Biochemist: How do you grip a surface that offers exposed strands, a few greasy side chains and scattered charges of both signs? That is the problem posed by this CUB domain of human CUB and sushi domain-containing protein 1.

The target is CSGNFTQRRGTILSPGYPEPYGNNLNCIWKIIVTEGSGIQIQVISFATEQNWDSLEIHDGGDVTAPRLGSFSGTTVPALLNSTSNQLYLHFQSDISVAAAGFHLEYKTV

Our starting nanobody, numbered sequentially, is QVQLQESGGGLVQAGGSLRLSCAASGSISSDNLVGWYRQAPGKQREFVAISYKTKIYYAGSVKGRFTISRDNAKNTVYLQMNSLEPEDTAVYYCNVIIEYIGYWGQGTQVTVSA

Modelled complex:
């Protein structure tokens, strides 16, 4: 449930979407677009177990980059914009109840 | 590049039915996720129905009333909407994901009057 995206646009789905994602997940996605460009994520749908399962998004190529946010539950901004040409997405789920997951689309801006 | 065209929307009385169609300009297979989403004025776009491989999923608010189907030979996705309620009023969008790229139609308005 990990991957690298280098295309100008793309789609990121939680494992098994639209079925509930599994437990004990540790998924990492990286988006790398043209230098000098940014990345916009459009959140098409988002549902995770509040406070237990989270998607962290970093504005850069790894976990040390500034964090755009940490998202769980169902209240998530519809759009997220990076300042760099890279995004690092890290989804973690624990041993407890899973939810429907998420459908994200990104494009170069 | 795949283009999607929705049709079949319109005005209908509560309790009525509509069938939405989404024609794709390119080939669609069972390995491509297809779905319907809707957006009411001032609200976020929400999931309605999704078909992927052998599996079909519905939002709780439409389960039992709406049916997604597809005709891959015609590259067309359908949404049969029965027992329509005023709360179903929205612009309905067709979505197809091909090789990780999401394609969307222009949307079709569905208005359900009391």
């Amino acid at each position: 449930c990990s991957g690298n995206f280098t295309q100008r646009r793309g789609t990121i789905l939680s494992p098994g979407y639209p079925e509930p994602y599994g437990n004990n997940l540790n998924c990492i996605w990286k988006i790398i677009v043209t230098e000098g460009s940014g990345i916009q994520i459009q959140v098409i749908s988002f549902a995770t177990e509040q406070n237990w399962d989270s998607l962290e998004i970093h504005d850069g190529g790894d976990v040390t980059a500034p964090r755009l946010g940490s998202f769980s539950g169902t209240t998530v901004p519809a759009l997220l914009n990076s300042t760099s040409n890279q995004l690092y997405l890290h989804f973690q789920s624990d041993i407890s109840v899973a939810a429907a997951g998420f459908h994200l689309e990104y494009k170069t801006v | 590049q795949v283009q999607l065209q929705e049709s079949g929307g319109g005005l209908v009385q509560a309790g009525g039915s509509l069938r939405l169609s989404c024609a794709a300009s390119g080939s669609i297979s069972s390995d491509n996720l297809v779905g319907w989403y809707r957006q009411a004025p001032g609200k976020q776009r929400e999931f309605v129905a999704i078909s992927y491989k052998t599996k079909i999923y519905y939002a709780g608010s439409v389960k039992g009333r709406f049916t997604i189907s597809r005709d891959n030979a015609k590259n067309t996705v359908y949404l049969q909407m029965n027992s329509l309620e005023p709360e179903d009023t929205a612009v309905y969008y067709c979505n197809v994901i091909i090789e990780y790229i999401g394609y969307w139609g222009q949307g079709t308005q569905v208005t359900v009057s009391a």

Structural biologist: Every structure and outcome here is computed, with no laboratory measurement behind it. Each variant is compared with the baseline, the best design so far.

Biochemist: I'm tempted to drop Tyr52→Asp + Ile97→Gly + Ile101→Gly + Tyr103→Gly. Would I miss a better binder?

Structural biologist: In CDR3, Ile97 rests on target Thr11 and Leu13, and Ile101 on Arg9. The tyrosines only graze target Tyr17 and Arg9. Drop it: predicted binding collapses, with no reliable pose. Three glycines probably strip away packing and loosen the loop.

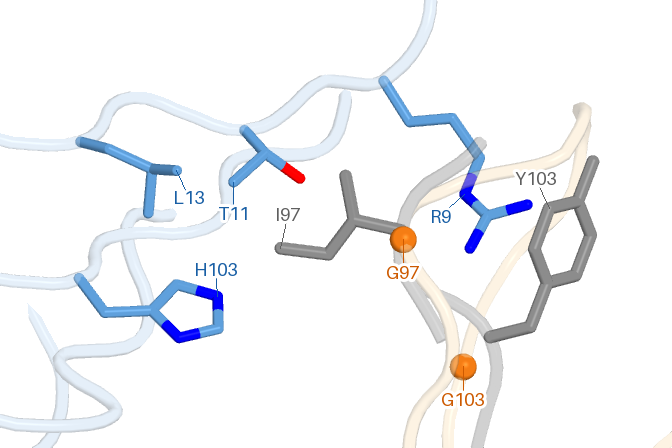
Ile97→Gly and Tyr103→Gly overlaid on the earlier pose near target Arg9, Thr11 and Leu13, with old side chains gray, new ones orange and target residues blue. In every panel, a dashed line is a polar contact in that particular model; a bond that most other predictions lack is treated as absent in the text.

Biochemist: Would Leu33→His + Ile97→Leu help or hurt?

Structural biologist: Leu33, in CDR1, lies against target Tyr17, and Ile97 against Thr11 and Leu13. It hurts in the prediction, and the placement becomes uncertain. Either histidine's polarity or leucine's different branching could spoil the fit.

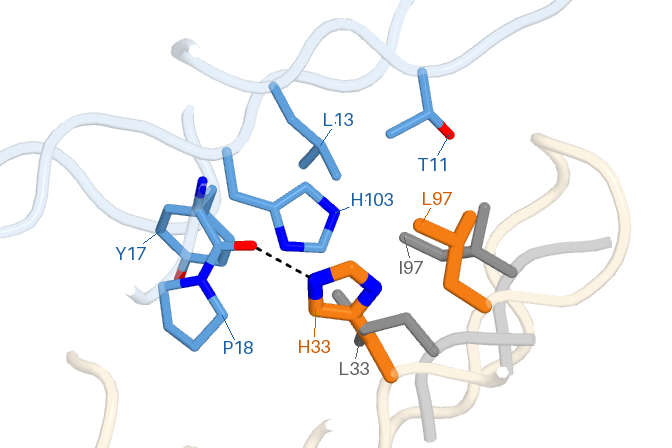
Leu33→His and Ile97→Leu near target Thr11, Leu13 and Tyr17.

Biochemist: Is binding better with Leu33→Glu + Tyr57→His + Tyr100→Phe + Gly102→Ala?

Structural biologist: Besides Leu33, that changes CDR2's Tyr57, which covers target Pro18 and hydrogen-bonds to Glu19. Tyr100 and Gly102 use their backbones to bond to target Thr11, Gly102 also to Arg9. No, it is predicted to be far worse. Without a credible pose, I can't single out a cause.

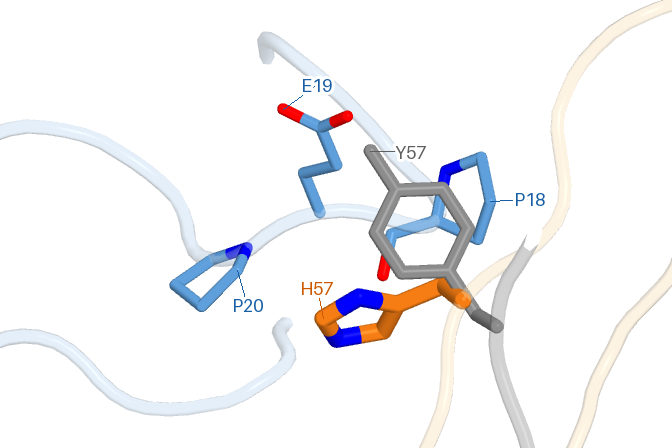
Tyr57→His beside target Pro18 and Glu19.

Biochemist: Would I lose anything by skipping Tyr100→Gln + Gly102→Ser, at those two backbone contacts?

Structural biologist: Yes, it is predicted to bind better, and becomes the baseline. The backbone bonds persist, while serine adds hydrogen bonds to target Thr11, His103 and Glu105. A small hydroxyl seems suited to that polar cluster, though replacing the tyrosine may matter too.

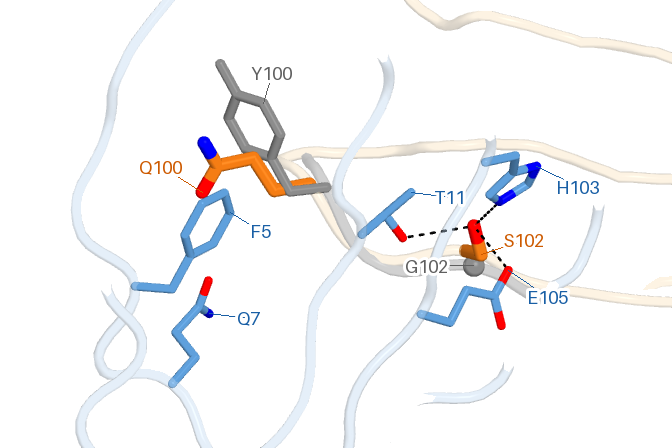
Tyr100→Gln and Gly102→Ser near target Thr11, His103 and Glu105.

Biochemist: What would Leu33→Arg + Ile50→Met do to the interaction?

Structural biologist: Leu33 now just brushes target Leu13 and Tyr17, and CDR2's Ile50 sits on Pro18. The prediction improves, so both swaps are carried forward. Arginine lies along target Leu13 and hydrogen-bonds to Tyr17's backbone, while methionine spans Tyr17 and Pro18. Longer, flexible side chains may reach this loop more easily.

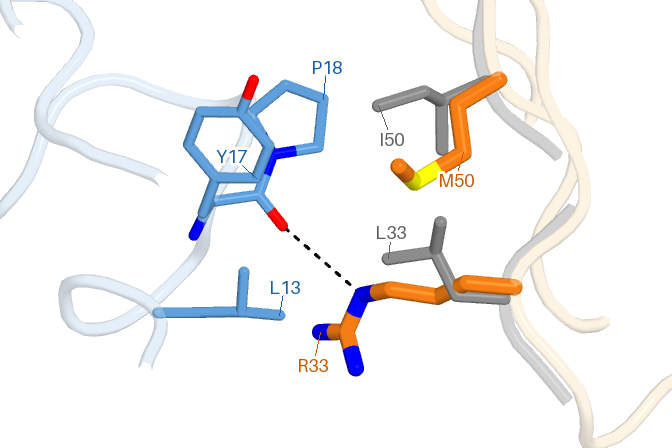
Leu33→Arg and Ile50→Met against target Leu13, Tyr17 and Pro18.

Biochemist: Does Arg33→Phe + Ile97→Gln + Glu99→His + Gln100→Ser bind better?

Structural biologist: Arg33 and Ile97 share target Leu13, Glu99 skims Gln7, and Gln100 pairs with Thr11's backbone. No, the prediction is much worse, with no dependable pose. Phenylalanine cannot make arginine's hydrogen bond, and glutamine may be too polar for that leucine.

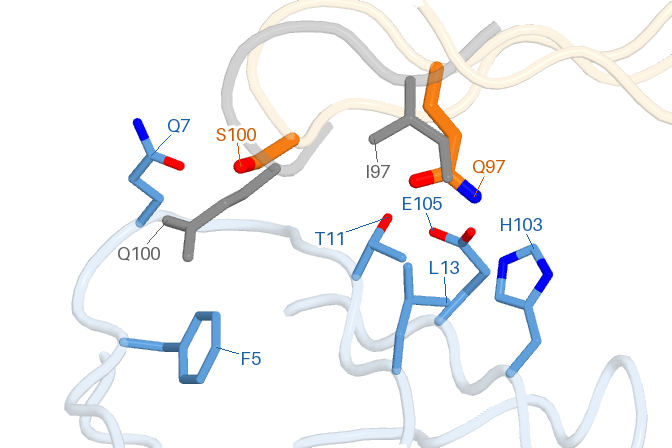
Ile97→Gln and Gln100→Ser near target Thr11 and Leu13.

Biochemist: Could I leave out Gln100→Glu + Ser102→Gly without missing an improvement?

Structural biologist: Both residues hold the target strand through their backbones, and serine also reaches target Glu105. You could: predicted binding is about the same, so the baseline stays. The hydroxyl's contacts vanish but the backbone bonds remain, suggesting serine is dispensable, unless glutamate compensates.

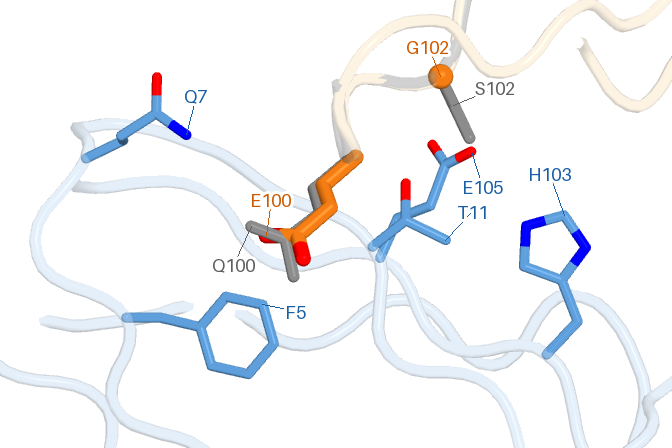
Gln100→Glu and Ser102→Gly near target Thr11 and Glu105.

Biochemist: Does Arg33→Tyr + Lys55→Arg help or hurt?

Structural biologist: Arg33 engages target Leu13 and Tyr17, while CDR2's Lys55 hardly reaches Glu19. It is predicted to hurt. Arg55 forms a salt bridge with target Glu19, but Tyr33 only grazes the loop, and Met50 loses target Tyr17. The lost packing and hydrogen bond may outweigh an exposed charge pair.

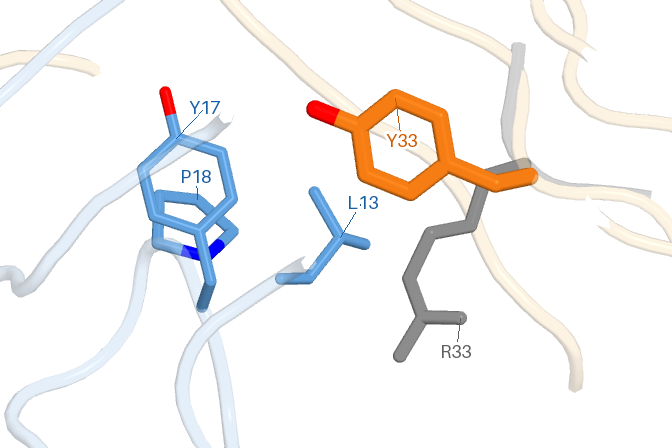
Arg33→Tyr near target Leu13, Tyr17 and Pro18.

Biochemist: Is Gln100→Tyr + Ser102→Ala, on the stretch bound to target Thr11, a better binder?

Structural biologist: No, it is predicted to be far worse, and no convincing pose emerges. The starting design accommodates Tyr100, so I suspect alanine, which occupies space in a polar spot without offering a hydroxyl.

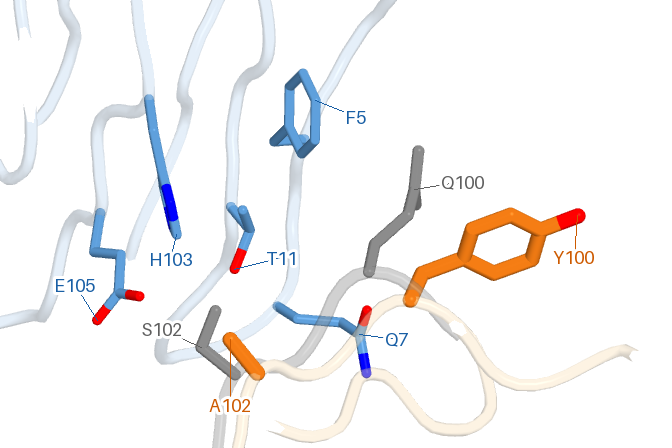
Gln100→Tyr and Ser102→Ala overlaid on the earlier pose near target Thr11, His103 and Glu105.

Biochemist: I'm inclined to drop Ser30→Asp + Met50→Ile + Ile97→Val + Ser102→Ala. Should I?

Structural biologist: Ser30 has no lasting contact, Met50 covers target Tyr17 and Pro18, Ile97 meets Leu13, and Ser102 bonds to Thr11 and Glu105. Yes, predicted binding falls sharply, and the pose is unreliable. Shorter packing at 97 and the missing hydroxyl are both plausible causes.

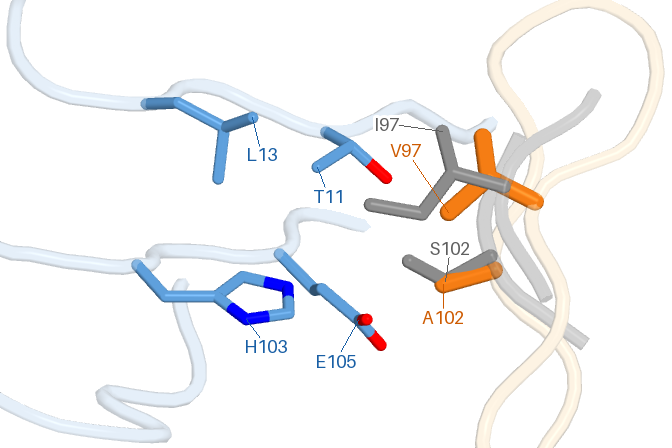
Ile97→Val and Ser102→Ala near target Leu13, Thr11 and Glu105.

Biochemist: Would Ile97→Tyr + Ser102→Asn help or hurt at target Leu13 and the polar cluster?

Structural biologist: It hurts greatly in the prediction, leaving no trustworthy pose. Both replacements are larger, so crowding against the target's strands is a reasonable guess.

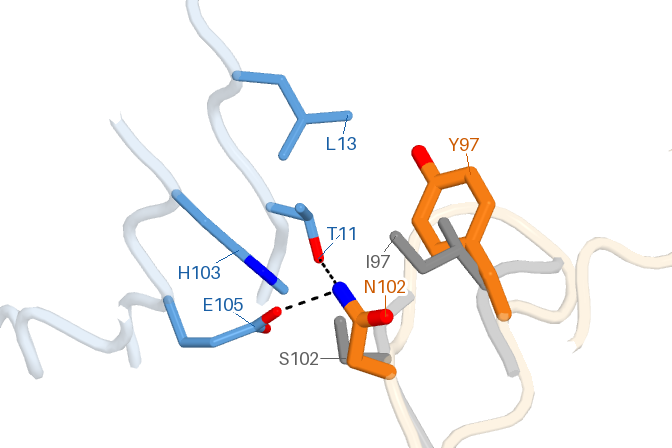
Ile97→Tyr and Ser102→Asn near target Leu13, His103 and Glu105.

Biochemist: Does Arg33→Leu + Tyr57→Phe improve binding?

Structural biologist: Arg33 bridges target Leu13 and Tyr17, and Tyr57 leans on Pro18 and Glu19. No, the modelled binding is worse. Phenylalanine keeps the ring's contacts, but Leu33 loses the hydrogen bond, and neither it nor Ile97 packs properly on target Leu13. Uncovering that leucine may be the cost.

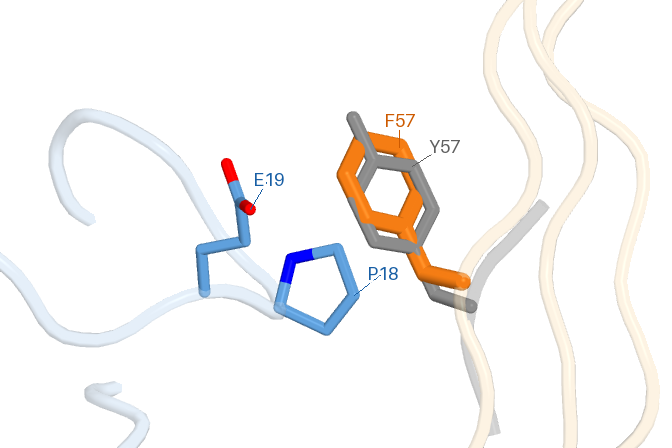
Tyr57→Phe beside target Pro18 and Glu19.

Biochemist: Would omitting Tyr57→Asp + Glu99→Thr + Ile101→Leu + Ser102→Val cost me a better binder?

Structural biologist: In order, the old residues meet target Pro18 and Glu19, Gln7 lightly, Arg9, and the polar cluster. No, the prediction is far worse, with no settled pose. Aspartate could repel target Glu19, and valine could crowd the strand.

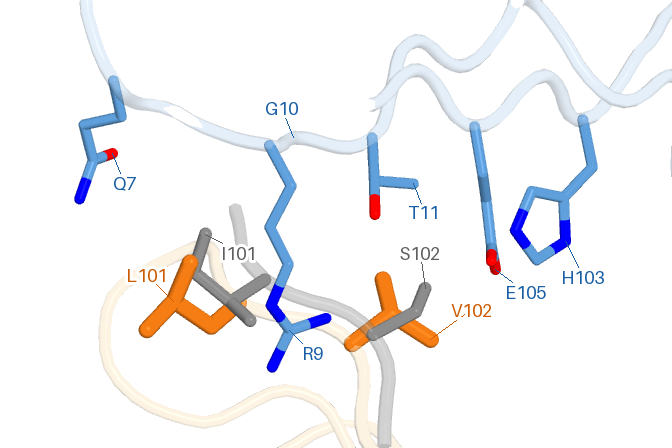
Ile101→Leu and Ser102→Val overlaid on the earlier pose near target Arg9, Thr11 and Glu105.

Biochemist: Is Ile97→His + Gln100→Ser helpful or harmful?

Structural biologist: Ile97 contacts target Leu13, and Gln100's backbone holds Thr11. It is very harmful in the prediction, and the placement is doubtful. Serine could make the same backbone bonds, so I lean toward blaming the polar ring at 97.

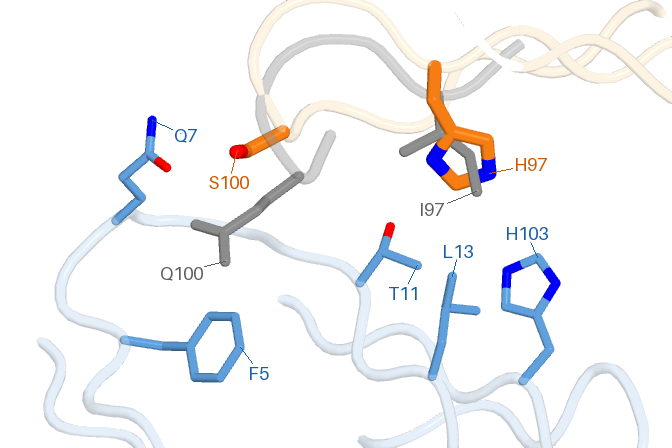
Ile97→His and Gln100→Ser overlaid on the earlier pose near target Thr11 and Leu13.

Biochemist: Do we get better binding from Arg33→Ala + Val34→Ala + Gln100→Arg + Ser102→Ala?

Structural biologist: Val34 makes no consistent contact, while the others hold target Leu13, Tyr17 and the Thr11 strand. No, it is predicted to be worse, and the nanobody shifts. Arg100 bonds to target Leu13's backbone instead of Thr11's, Ala102 retains Thr11, and Ala33 meets Pro18. Framework Tyr37 loses its bonds to target Tyr17 and His103, and Phe47 leaves Pro18. New packing by Tyr52 and Ile97 apparently cannot compensate.

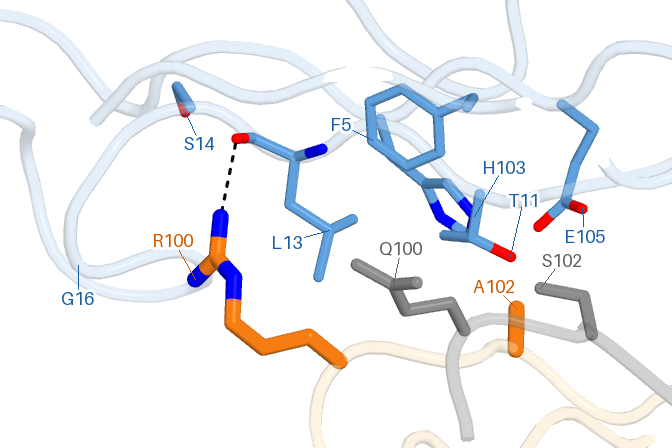
Gln100→Arg and Ser102→Ala near target Thr11, Leu13 and Glu105.

Biochemist: I'm tempted to skip Gln100→Trp + Ser102→Gln, at the same strand contacts. Would I miss anything?

Structural biologist: No, predicted binding drops steeply, without a reliable pose. The added bulk probably keeps the two backbones apart.

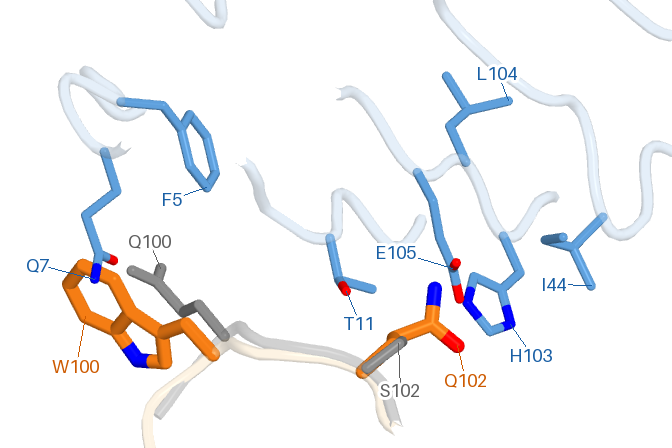
Gln100→Trp and Ser102→Gln overlaid on the earlier pose near target Phe5, Thr11 and Glu105.

Biochemist: Would Arg33→Ile + Ile101→Leu help or hurt?

Structural biologist: Arg33 touches target Leu13 and Tyr17, and Ile101 lies on Arg9. Neither, really, according to the prediction. Leu101 keeps that contact, and Ile33 packs on target Tyr17 and Pro18. Tyr37's hydrogen bonds and Phe47's contact disappear, perhaps offset by Tyr52 reaching target Pro18 and Ile97 reaching His103.

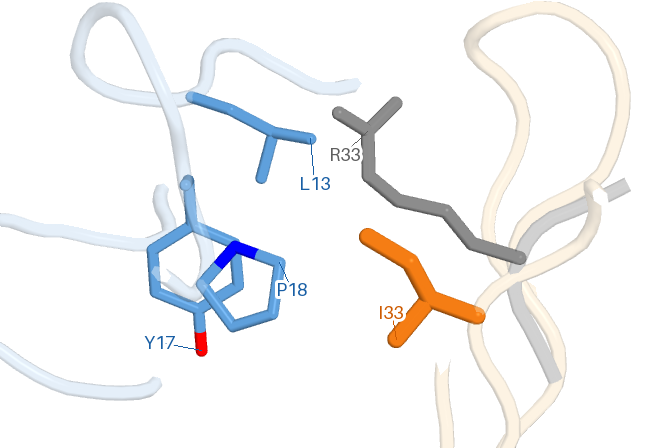
Arg33→Ile near target Leu13, Tyr17 and Pro18.

Biochemist: Is binding stronger with Arg33→Tyr + Met50→Ile + Ile56→Glu + Gln100→Glu?

Structural biologist: Arg33 and Met50 share target Tyr17, Ile56 has no steady partner, and Gln100 holds Thr11. No, it is predicted to be about the same. Phe47 leaves target Pro18, but Ile50 and Glu100 preserve their contacts. Here Tyr33 reproduces arginine's packing and hydrogen bond, so its fit seems to depend on its neighbors.

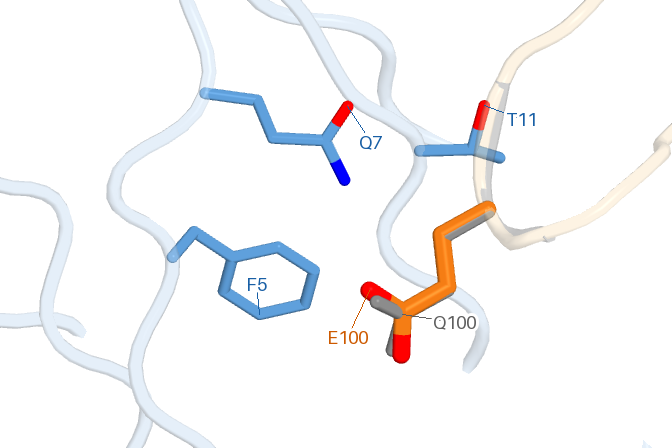
Gln100→Glu near target Phe5, Gln7 and Thr11.

Biochemist: Could I safely drop Val34→Ala + Lys55→Arg + Ile56→Glu + Tyr57→Thr?

Structural biologist: Val34 and Ile56 lack steady contacts, Lys55 grazes target Glu19, and Tyr57 covers Pro18 and Glu19. Keep it: it is predicted to bind better and becomes the baseline. Thr57 retains target Pro18 and hydrogen-bonds to Glu19, which Arg55 now packs against and Glu56 just brushes. Ala34 still makes no contact. A closer fit around that glutamate is plausible, but no swap earns the credit alone.

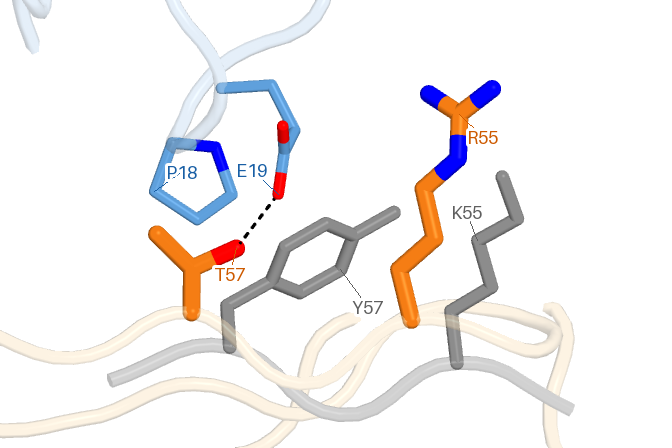
Lys55→Arg and Tyr57→Thr beside target Pro18 and Glu19.

Biochemist: Which design comes out best overall?

Structural biologist: That one, with a confidently modelled interface and far better predicted binding than the start. Its sequence is QVQLQESGGGLVQAGGSLRLSCAASGSISSDNRAGWYRQAPGKQREFVAMSYKTRETYAGSVKGRFTISRDNAKNTVYLQMNSLEPEDTAVYYCNVIIEQISYWGQGTQVTVSA

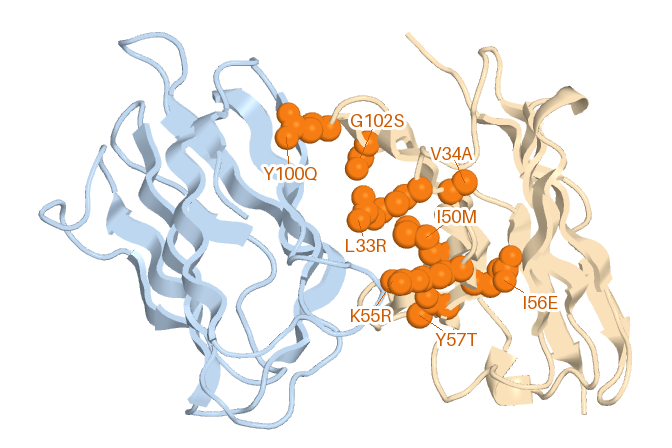
The final complex, with the target pale blue, the nanobody pale orange and side chains differing from the start as orange spheres.

Biochemist: So what does this target want?

Structural biologist: The predictions favor CDR3 backbone bonds from positions 100 and 102 to the strand carrying target Arg9 and Thr11. They favor glutamine or glutamate at 100, serine or glycine at 102, isoleucine at 97 against target Leu13, and isoleucine or leucine at 101 against Arg9.

At the target's Tyr17 to Glu19 loop, they favor arginine at 33, though isoleucine or tyrosine can serve in some combinations, with methionine or isoleucine at 50, and Arg55 alongside Thr57. Framework Tyr37, Phe47 and Trp104 complete the modelled interface, with Trp104 covering target Ile44, His103 and Glu105.

Avoid replacing Ile97 or putting anything but serine or glycine at 102. Every such variant fares worse in the predictions, although each also carries other swaps.